A binder for this site on an anti-anti-sigma factor from Kineosporiaceae faces a mixed chemical problem. Greasy valines, leucines and phenylalanines lie close to charged and polar groups, so covering the oily surface risks cutting those groups off from water without giving them a new partner.

Target sequence: MRLEALPERRNGVRVLRAHGELDVTAAPAVLPGVPDLVADAAAVVLDLSALSFFDSAGVRLVDQLSRECTRSRAPFRVVAPPRTPSRRVLELVGLDALADDDLPAALRAVGGAVGSGGAGGA

The starting design is a 94-residue minibinder that meets the site mainly with its beta strands: MEKISKMVIGITDIDKKKLSVIDLGFGEGTKSPEEAIEKAVKVIKEYLEKNKDKNFEILVYVIVEKEGKEPERHLVFANKVEDVKKELEEVLNN

This is the structural model for those sequences.
């Protein structure tokens, strides 16, 4: 299992695509690199659409990316299509507010936030 | 005082690549941190005894309601029930 950084986008949005199975045995190889993957990014999108398995290790990855992005004030979204394992698990653990149905939706969500430098929330 | 309004347990069987999810469902009856931790430990022990798995990871998602403050969300991960109790006590009593 690995995270692939897609080609750099002009607006500084970093898209990370997860391949294979993100499980507890694979997590130690992936999680230590998370800070470097988000370093200097204007926003981060984690694309889980190609995963066939998503468990506590996947939740740990999403949680760690979310925390790193909050620390760096970068918008963070997750691509987790409806009725996929990743979407179901994110809903069960209360992280589904981060989820979009597809990559174009996630890119629109972070693209708006990148331009403003902040969220419109209270 | 602090009260627990939500607690969801996920147990991954690493060998079978299976995630089981247990929502403790406190509903309207929020629990003290101590009561919530006791229930979580009991439920996890019962689950593990029934399944007899030796290679697993436990996650616990919890929402804590604090007087006059925004609710806090915590994720706890452990490979042993004893560590779940310890980790929950640290985040819920702090």
């Amino acid at each position: 299992m690995r995270l692939e950084a897609l080609p750099e986008r002009r607006n500084g949005v970093r898209v990370l695509r997860a391949h294979g199975e993100l499980d507890v045995t694979a997590a130690p190889a992936v999680l230590p690199g998370v800070p470097d993957l988000v370093a200097d990014a204007a926003a981060v999108v984690l694309d889980l659409s190609a995963l066939s398995f998503f468990d506590s290790a996947g939740v740990r990855l999403v949680d760690q990316l979310s925390r790193e992005c909050t620390r760096s004030r970068a918008p963070f979204r997750v691509v987790a299509p409806p009725r996929t394992p990743s979407r179901r698990v994110l809903e069960l653990v209360g992280l589904d507010a981060l989820a979009d149905d597809d990559l174009p939706a996630a890119l629109r969500a972070v693209g708006g936030a990148v331009g403003s430098g902040g969220a419109g929330g209270a | 005082m602090e009260k627990i309004s939500k607690m969801v347990i996920g147990i991954t069987d690493i060998d079978k690549k299976k995630l089981s999810v247990i929502d403790l469902g406190f509903g309207e009856g929020t629990k003290s941190p101590e009561e919530a931790i006791e229930k979580a430990v009991k439920v996890i022990k019962e689950y593990l005894e029934k399944n007899k798995d030796k290679n697993f990871e436990i996650l616990v998602y919890v929402i804590v309601e604090k007087e006059g403050k925004e609710p806090e969300r915590h994720l706890v991960f452990a490979n042993k029930v004893e560590d779940v109790k310890k980790e929950l006590e640290e985040v819920l009593n702090n």

All structures and binding outcomes here come from computation, and none from experiment. Each mutant is built on the best design so far and compared with it.

## Mutant 1: V8I, T12Q, K17M and E57Q

Binder V8 only grazes target L92. T12 and E57 both touch target V24 and hydrogen-bond to S56, and T12 also meets D55. K17 rests on target F53, and K17 and E57 form salt bridges to target E21 and R60, respectively.

Predicted affinity decreases, and the starting design stays. The mutant cannot be placed reliably on the target. Removing the charges behind those bridges may contribute, but the four swaps cannot be judged separately.

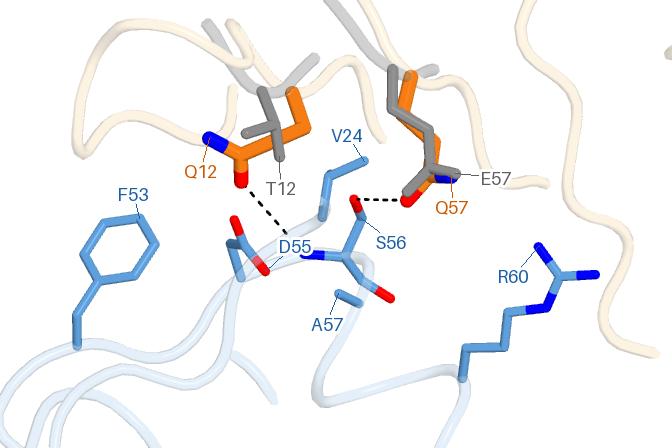
T12Q and E57Q near target V24, D55, S56 and R60, with old side chains in gray, new ones in orange and target residues in blue. In every panel, a dashed line is a polar contact in that particular model; the description keeps to bonds found in a majority of the models.

## Mutant 2: L19F

Binder L19, on the second strand, lies against target D55 and V89.

With phenylalanine here, the design is expected to be a much stronger binder, and it becomes the best design so far. F19 keeps both neighbors and also reaches target S56. The broad, flat ring probably fills space that leucine leaves open.

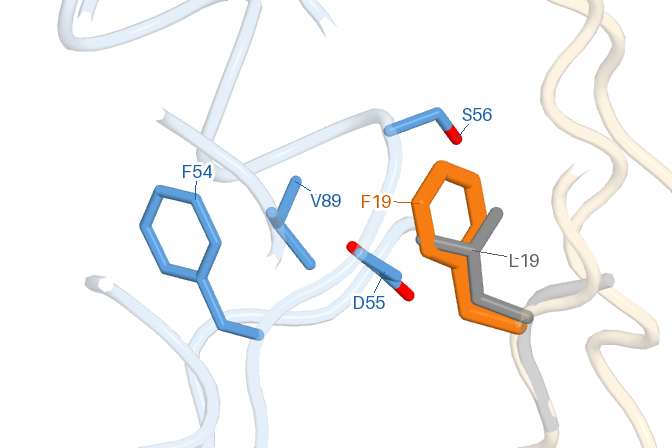
L19F beside target F54, D55, S56 and V89.

## Mutant 3: F19W

The new binder F19 spans target D55, S56 and V89. Tryptophan offers a larger ring system.

Predicted affinity decreases sharply, so phenylalanine stays. W19 misses target V89, while binder T12 loses its contact with target D55 and its hydrogen bond to the S56 backbone. Binder E57 also sits less closely against that serine. The indole seems too bulky to fit without disturbing its neighbors.

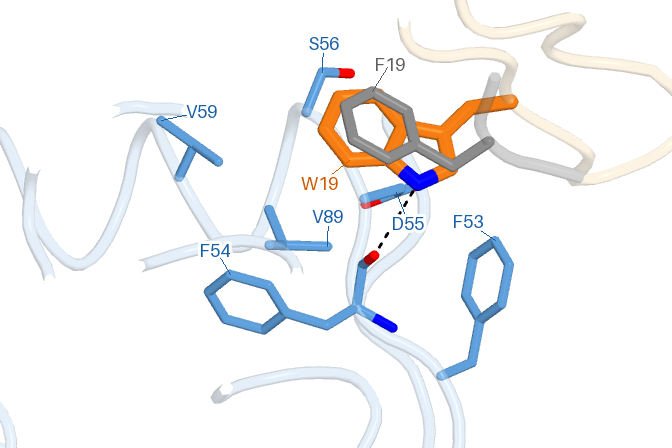
F19W among target F53, D55, S56 and V89.

## Mutant 4: K18L

Binder K18, next along the strand, just brushes target F53.

Predicted affinity is essentially unchanged, and the swap is not kept. Leucine makes the same glancing contact. Adjacent strand residues point to opposite faces, so position 18 is probably poorly placed to use a greasier side chain.

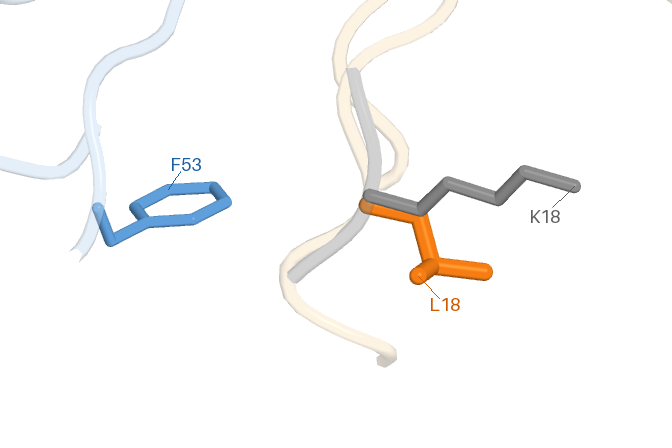
K18L near target F53.

## Mutant 5: E57T

On the third strand, binder E57 touches target V24, hydrogen-bonds to S56 and pairs with the positive R60.

The threonine mutant is expected to be a weaker binder and is set aside. T57 retains the V24 contact and the hydrogen bond, but a short, neutral side chain cannot make the salt bridge, a likely cause of the drop. Binder T12 also gains a hydrogen bond to target D55 while letting go of V24 and the S56 backbone.

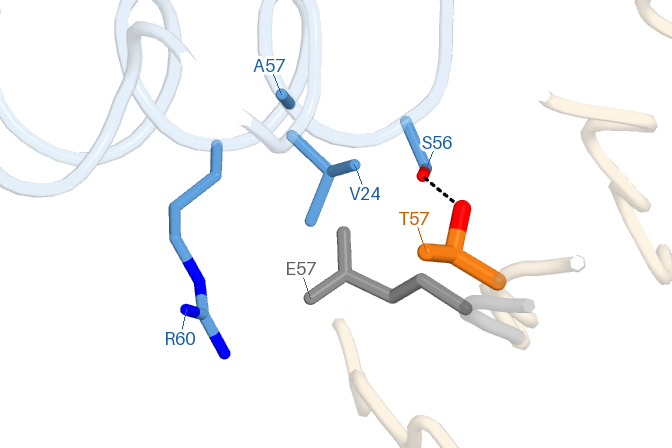
E57T with target V24, S56 and R60.

## Mutant 6: K17L, F19R, L59F and Y61W

In the best design so far, binder K17 lies on target F53 and bridges to E21 and D23, and F19 covers target D55, S56 and V89. Binder L59 meets target S56 and V59, and binder Y61 meets target V93 and G94.

A large decrease in predicted affinity rules this set out. No dependable bound structure emerges. Putting a charge in place of the ring at 19 could be costly, but so could the lost lysine or the added bulk.

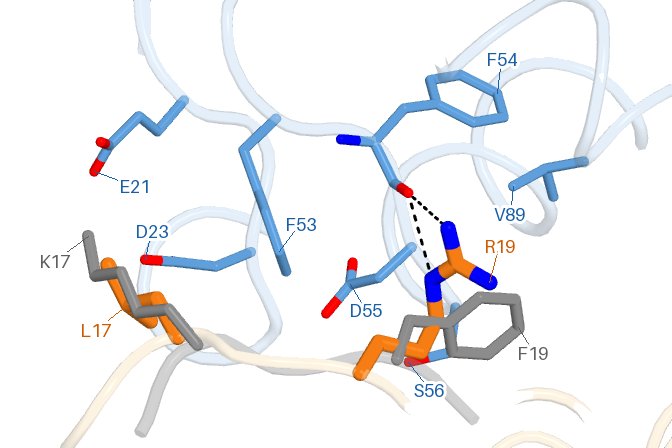
F19R and K17L near target E21, D23, F53, D55 and V89.

## Mutant 7: F19A

Alanine trims binder F19, which sits against target D55, S56 and V89, to a methyl group.

This mutant is expected to be a far weaker binder and is discarded. Its position on the target is uncertain. Because only one residue changes, the result suggests that the ring anchors the interface.

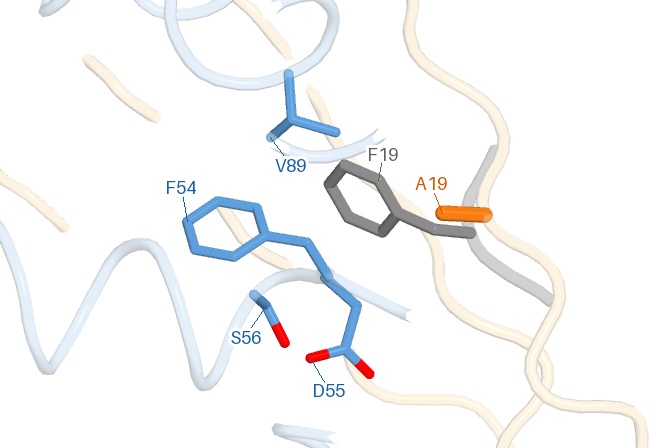
F19A facing target F54, D55, S56 and V89.

## Mutant 8: K17A

Binder K17 lays its hydrocarbon stem on target F53 and offers its positive tip to E21 and D23.

Predicted affinity decreases, and lysine is retained. A17 has no salt bridges and hardly reaches F53. Both length and charge probably matter, though alanine removes them together and cannot tell them apart.

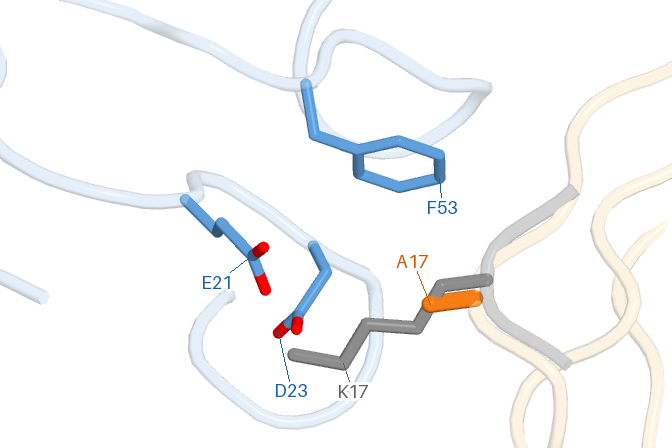
K17A opposite target E21, D23 and F53.

## Mutant 9: K69E

This swap reverses the charge of binder K69, a loop residue with no lasting target contact.

The mutant is expected to bind about as well as before and is not adopted. E69 also stays clear of the target, so this charge is presumably too distant to matter much.

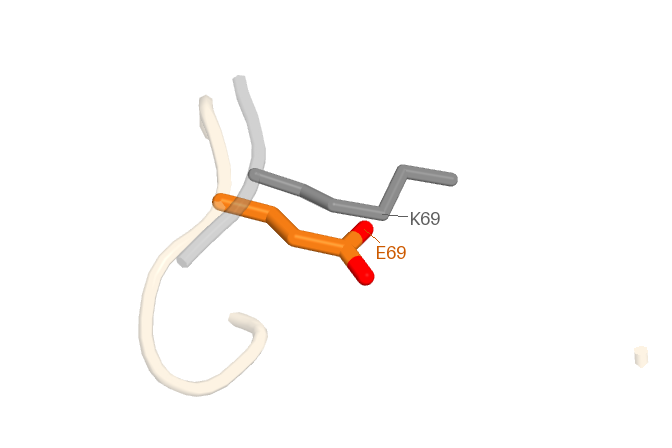
K69E, with no target residue close enough to draw.

## Mutant 10: E57P

Proline replaces binder E57, the partner of target V24, S56 and R60.

The result is expected to be a weaker binder, so glutamate stays. P57 keeps only V24, and binder T12 rearranges as it does with E57T. Proline suits strands poorly, but since threonine also lowers predicted affinity, the missing reach to R60 is the simpler shared explanation.

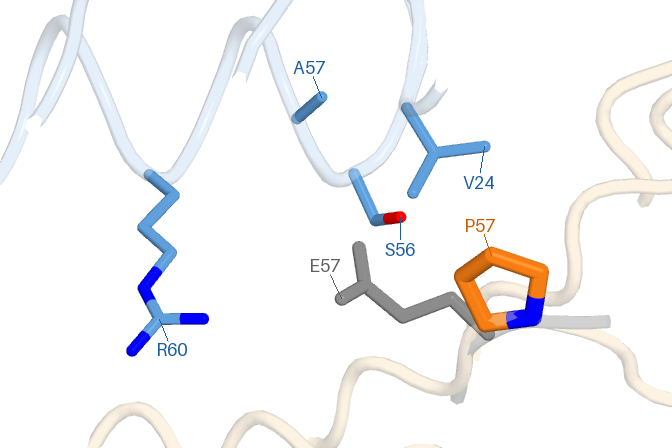
E57P beside target V24, S56 and R60.

## Mutant 11: T12L, K17L, L24E and Y61F

Binder T12 touches target V24 and D55 and hydrogen-bonds to both the side chain and backbone of S56. K17 engages target E21, D23 and F53, and Y61 lies on target V93 and G94. Binder L24 has no regular target partner.

Predicted affinity decreases steeply, and none of the swaps is carried forward. The modelled complex is too uncertain to read. Leucines cannot supply the polar bonds of T12 and K17, a plausible cost, though the other swaps may share the blame.

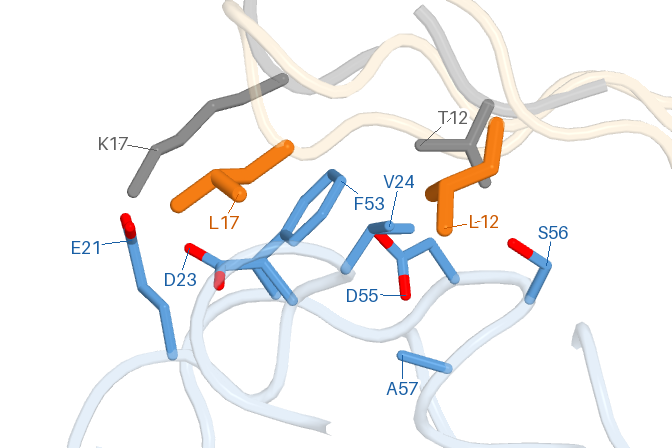
T12L and K17L, laid onto the earlier design's pose, near target E21, D23, V24, D55 and S56.

## Mutant 12: T12N

On the first strand, binder T12 combines a methyl group and a hydroxyl, touching target V24 and D55 and bonding to S56. Asparagine is also small and polar.

Predicted affinity decreases, leaving threonine in place. N12 hydrogen-bonds to target D55 but gives up V24 and S56. Polarity alone appears insufficient, and threonine's branched shape probably helps it serve both neighbors.

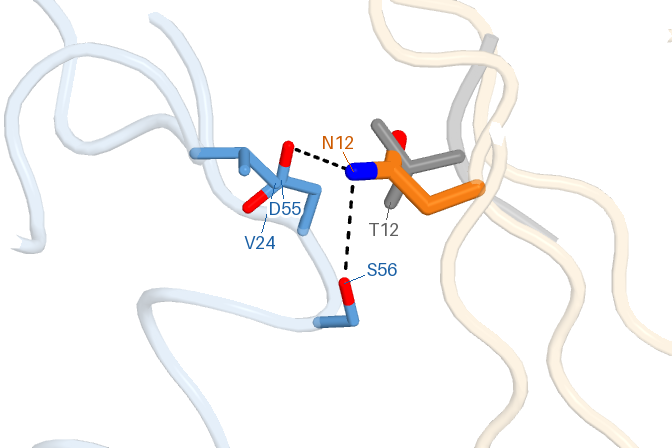
T12N with target V24, D55 and S56.

## Mutant 13: D53V

Binder D53 sits in a loop and makes no sustained contact with the target.

The valine mutant is expected to be a stronger binder and takes over as the best design so far. V53 makes no sustained contact either, so the contacts do not explain the gain.

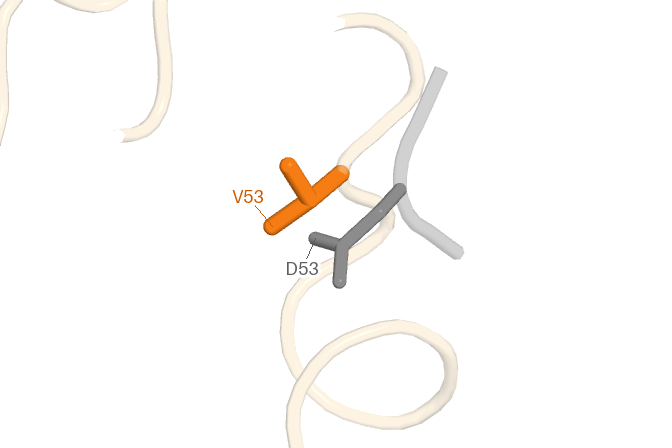
D53V, with no target residue within drawing range.

## Mutant 14: F19H

Histidine puts a smaller, more polar ring in place of binder F19, against target D55, S56 and V89.

A much weaker binder is expected, and the swap is dropped. H19 holds only D55, and binder T12 loses its bond to the target S56 backbone. Together with tryptophan, this suggests that the spot needs a ring of phenylalanine's size and nonpolar character.

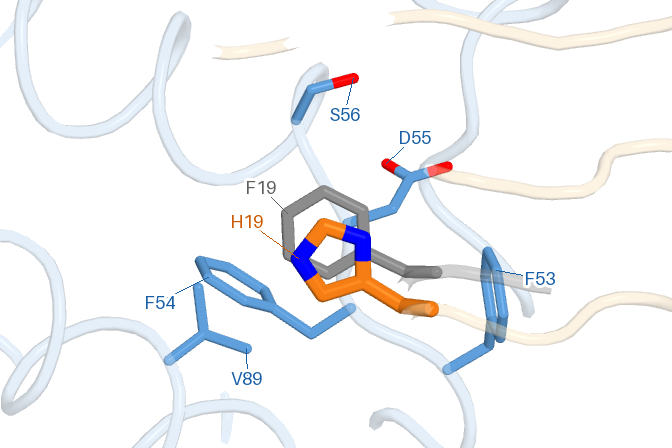
F19H among target F53, D55, S56 and V89.

## Mutant 15: I14L

Binder I14 reaches from a loop to target V24. Leucine has the same atoms, branched differently.

Predicted affinity decreases, so isoleucine remains. L14 still meets target V24, but binder T12 no longer does, and binder K17 loses its bridge to target D23. Isoleucine's shape may help position the residues flanking this loop.

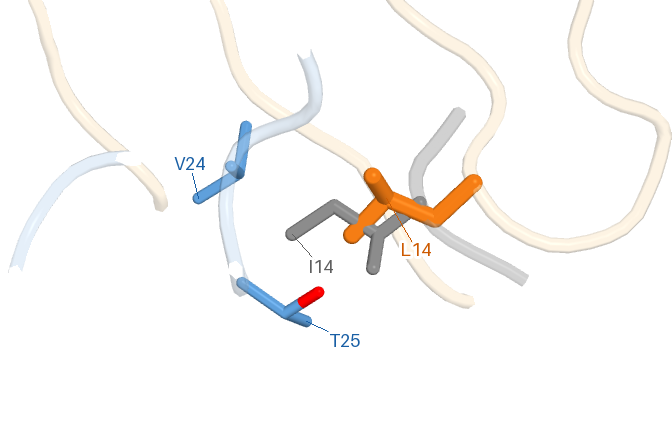
I14L next to target V24 and T25.

## Mutant 16: I4V, L75Y, K80S and N93L

Binder L75, on the fourth strand, rests against target V59 and D63. Binder I4, K80 and N93 have no consistent target contacts.

Predicted affinity increases, and all four swaps enter the best design so far. Y75 keeps leucine's neighbors, extends to target V93 and L95, and hydrogen-bonds to the V93 backbone, although binder L59 slips off target S56. The other new residues stay off the interface. Tyrosine's ring and hydroxyl offer a plausible explanation, but no mutant tests that swap alone.

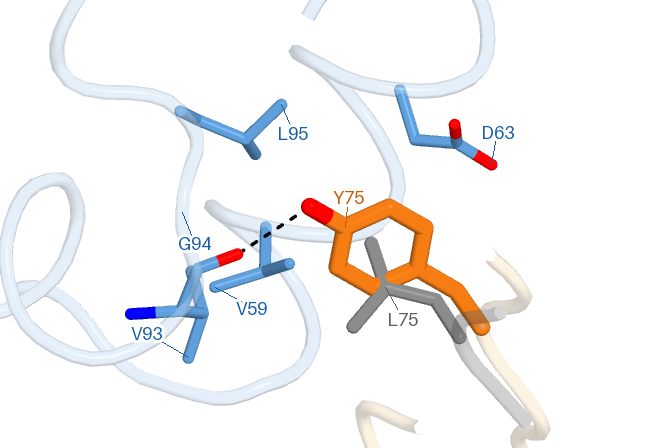
L75Y with target V59, D63, V93, G94 and L95.

## Mutant 17: F19A

Alanine is tried again, now alongside binder V53 and Y75. Binder F19 still contacts target D55, S56 and V89.

Once more predicted affinity decreases greatly, and phenylalanine stays. This time the complex can be read: A19 touches target F53 and D55 but not S56 or V89. Nearby contacts reshuffle, with binder T12 losing the target S56 backbone and binder K17 leaving target F53. The intervening gains evidently cannot make up for the ring.

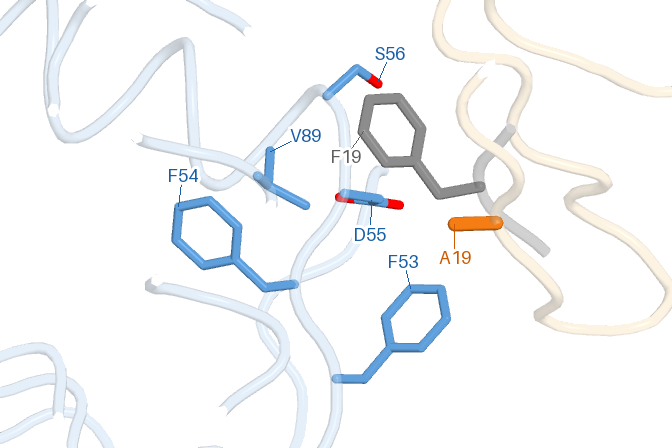
F19A near target F53, D55, S56 and V89.

## Mutant 18: K17L, F19L, E57I and Y75M

Binder K17 bridges to target E21 and D23, and binder E57 to target R60. F19 covers target D55, S56 and V89, while Y75 spans target V59, D63, V93 and L95.

The mutant is expected to be a far weaker binder and is rejected. It has no trustworthy placement on the target. Flexible or branched greasy side chains probably cannot replace these charges and rings, though each swap's share is unknown.

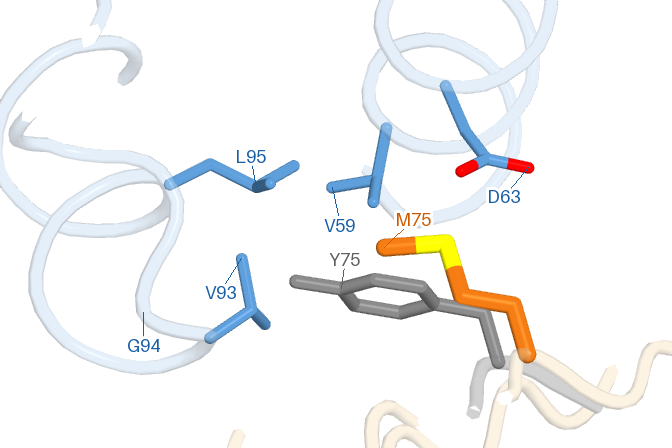
Y75M near target V59, D63, V93 and L95.

## Mutant 19: V21F

Binder V21, on the second strand, touches target L92.

Predicted affinity holds roughly level, and valine is kept. F21 reaches target V89 and V93 as well as L92, so wider contact does not guarantee a predicted gain. The contacts alone do not show why.

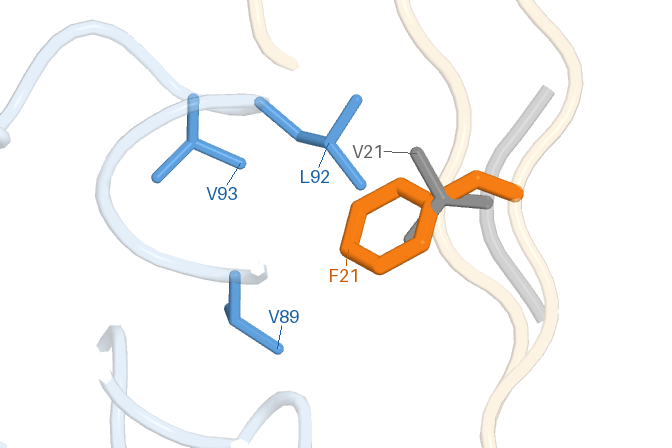
V21F against target V89, L92 and V93.

## The resulting design

The overall best is mutant 16, carrying I4V, L19F, D53V, L75Y, K80S and N93L: MEKVSKMVIGITDIDKKKFSVIDLGFGEGTKSPEEAIEKAVKVIKEYLEKNKVKNFEILVYVIVEKEGKEPERHYVFANSVEDVKKELEEVLLN

Its interface is modelled with confidence, and it is expected to be a much stronger binder than the starting design.

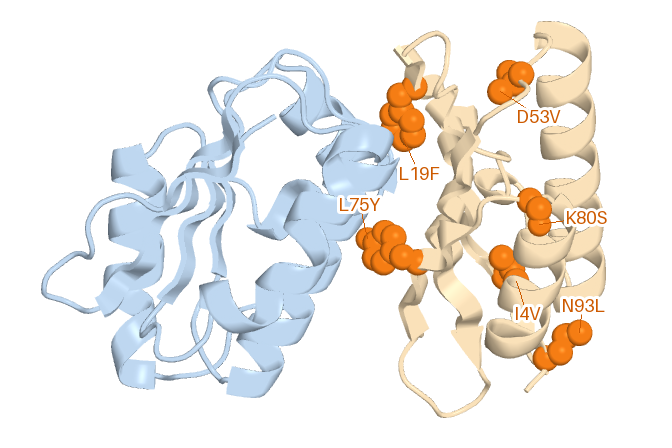
The whole final complex, with the target in pale blue, the binder in pale orange and side chains that differ from the start as orange spheres.

## What this target wants

Above all, the predictions favor phenylalanine at binder position 19, against target D55, S56 and V89. Leucine, alanine, histidine and tryptophan all fall far short in predicted affinity.

Around that ring, they favor long, charged side chains opposite the target's charges: binder K17 for target E21 and D23, and binder E57 for target R60. Near target V24 they favor the branched shapes of binder T12 and I14, with the threonine also bonding to target S56.

Tyrosine at binder position 75 appears to suit the greasy patch around target V93 and L95, although it arrives with other swaps. Binder V21, L59, Y61 and F77 cover further hydrophobic surface, and binder R73 bonds to the target G94 backbone, but their individual worth is not established. Valine at binder position 53 is favored for reasons the contacts leave open.

The predictions argue against resizing the ring at 19 or making it polar, stripping away the salt bridges, and assuming that a similar side chain will do at binder position 12 or 14. Extra hydrophobic surface at binder position 18 or 21 brings no predicted benefit.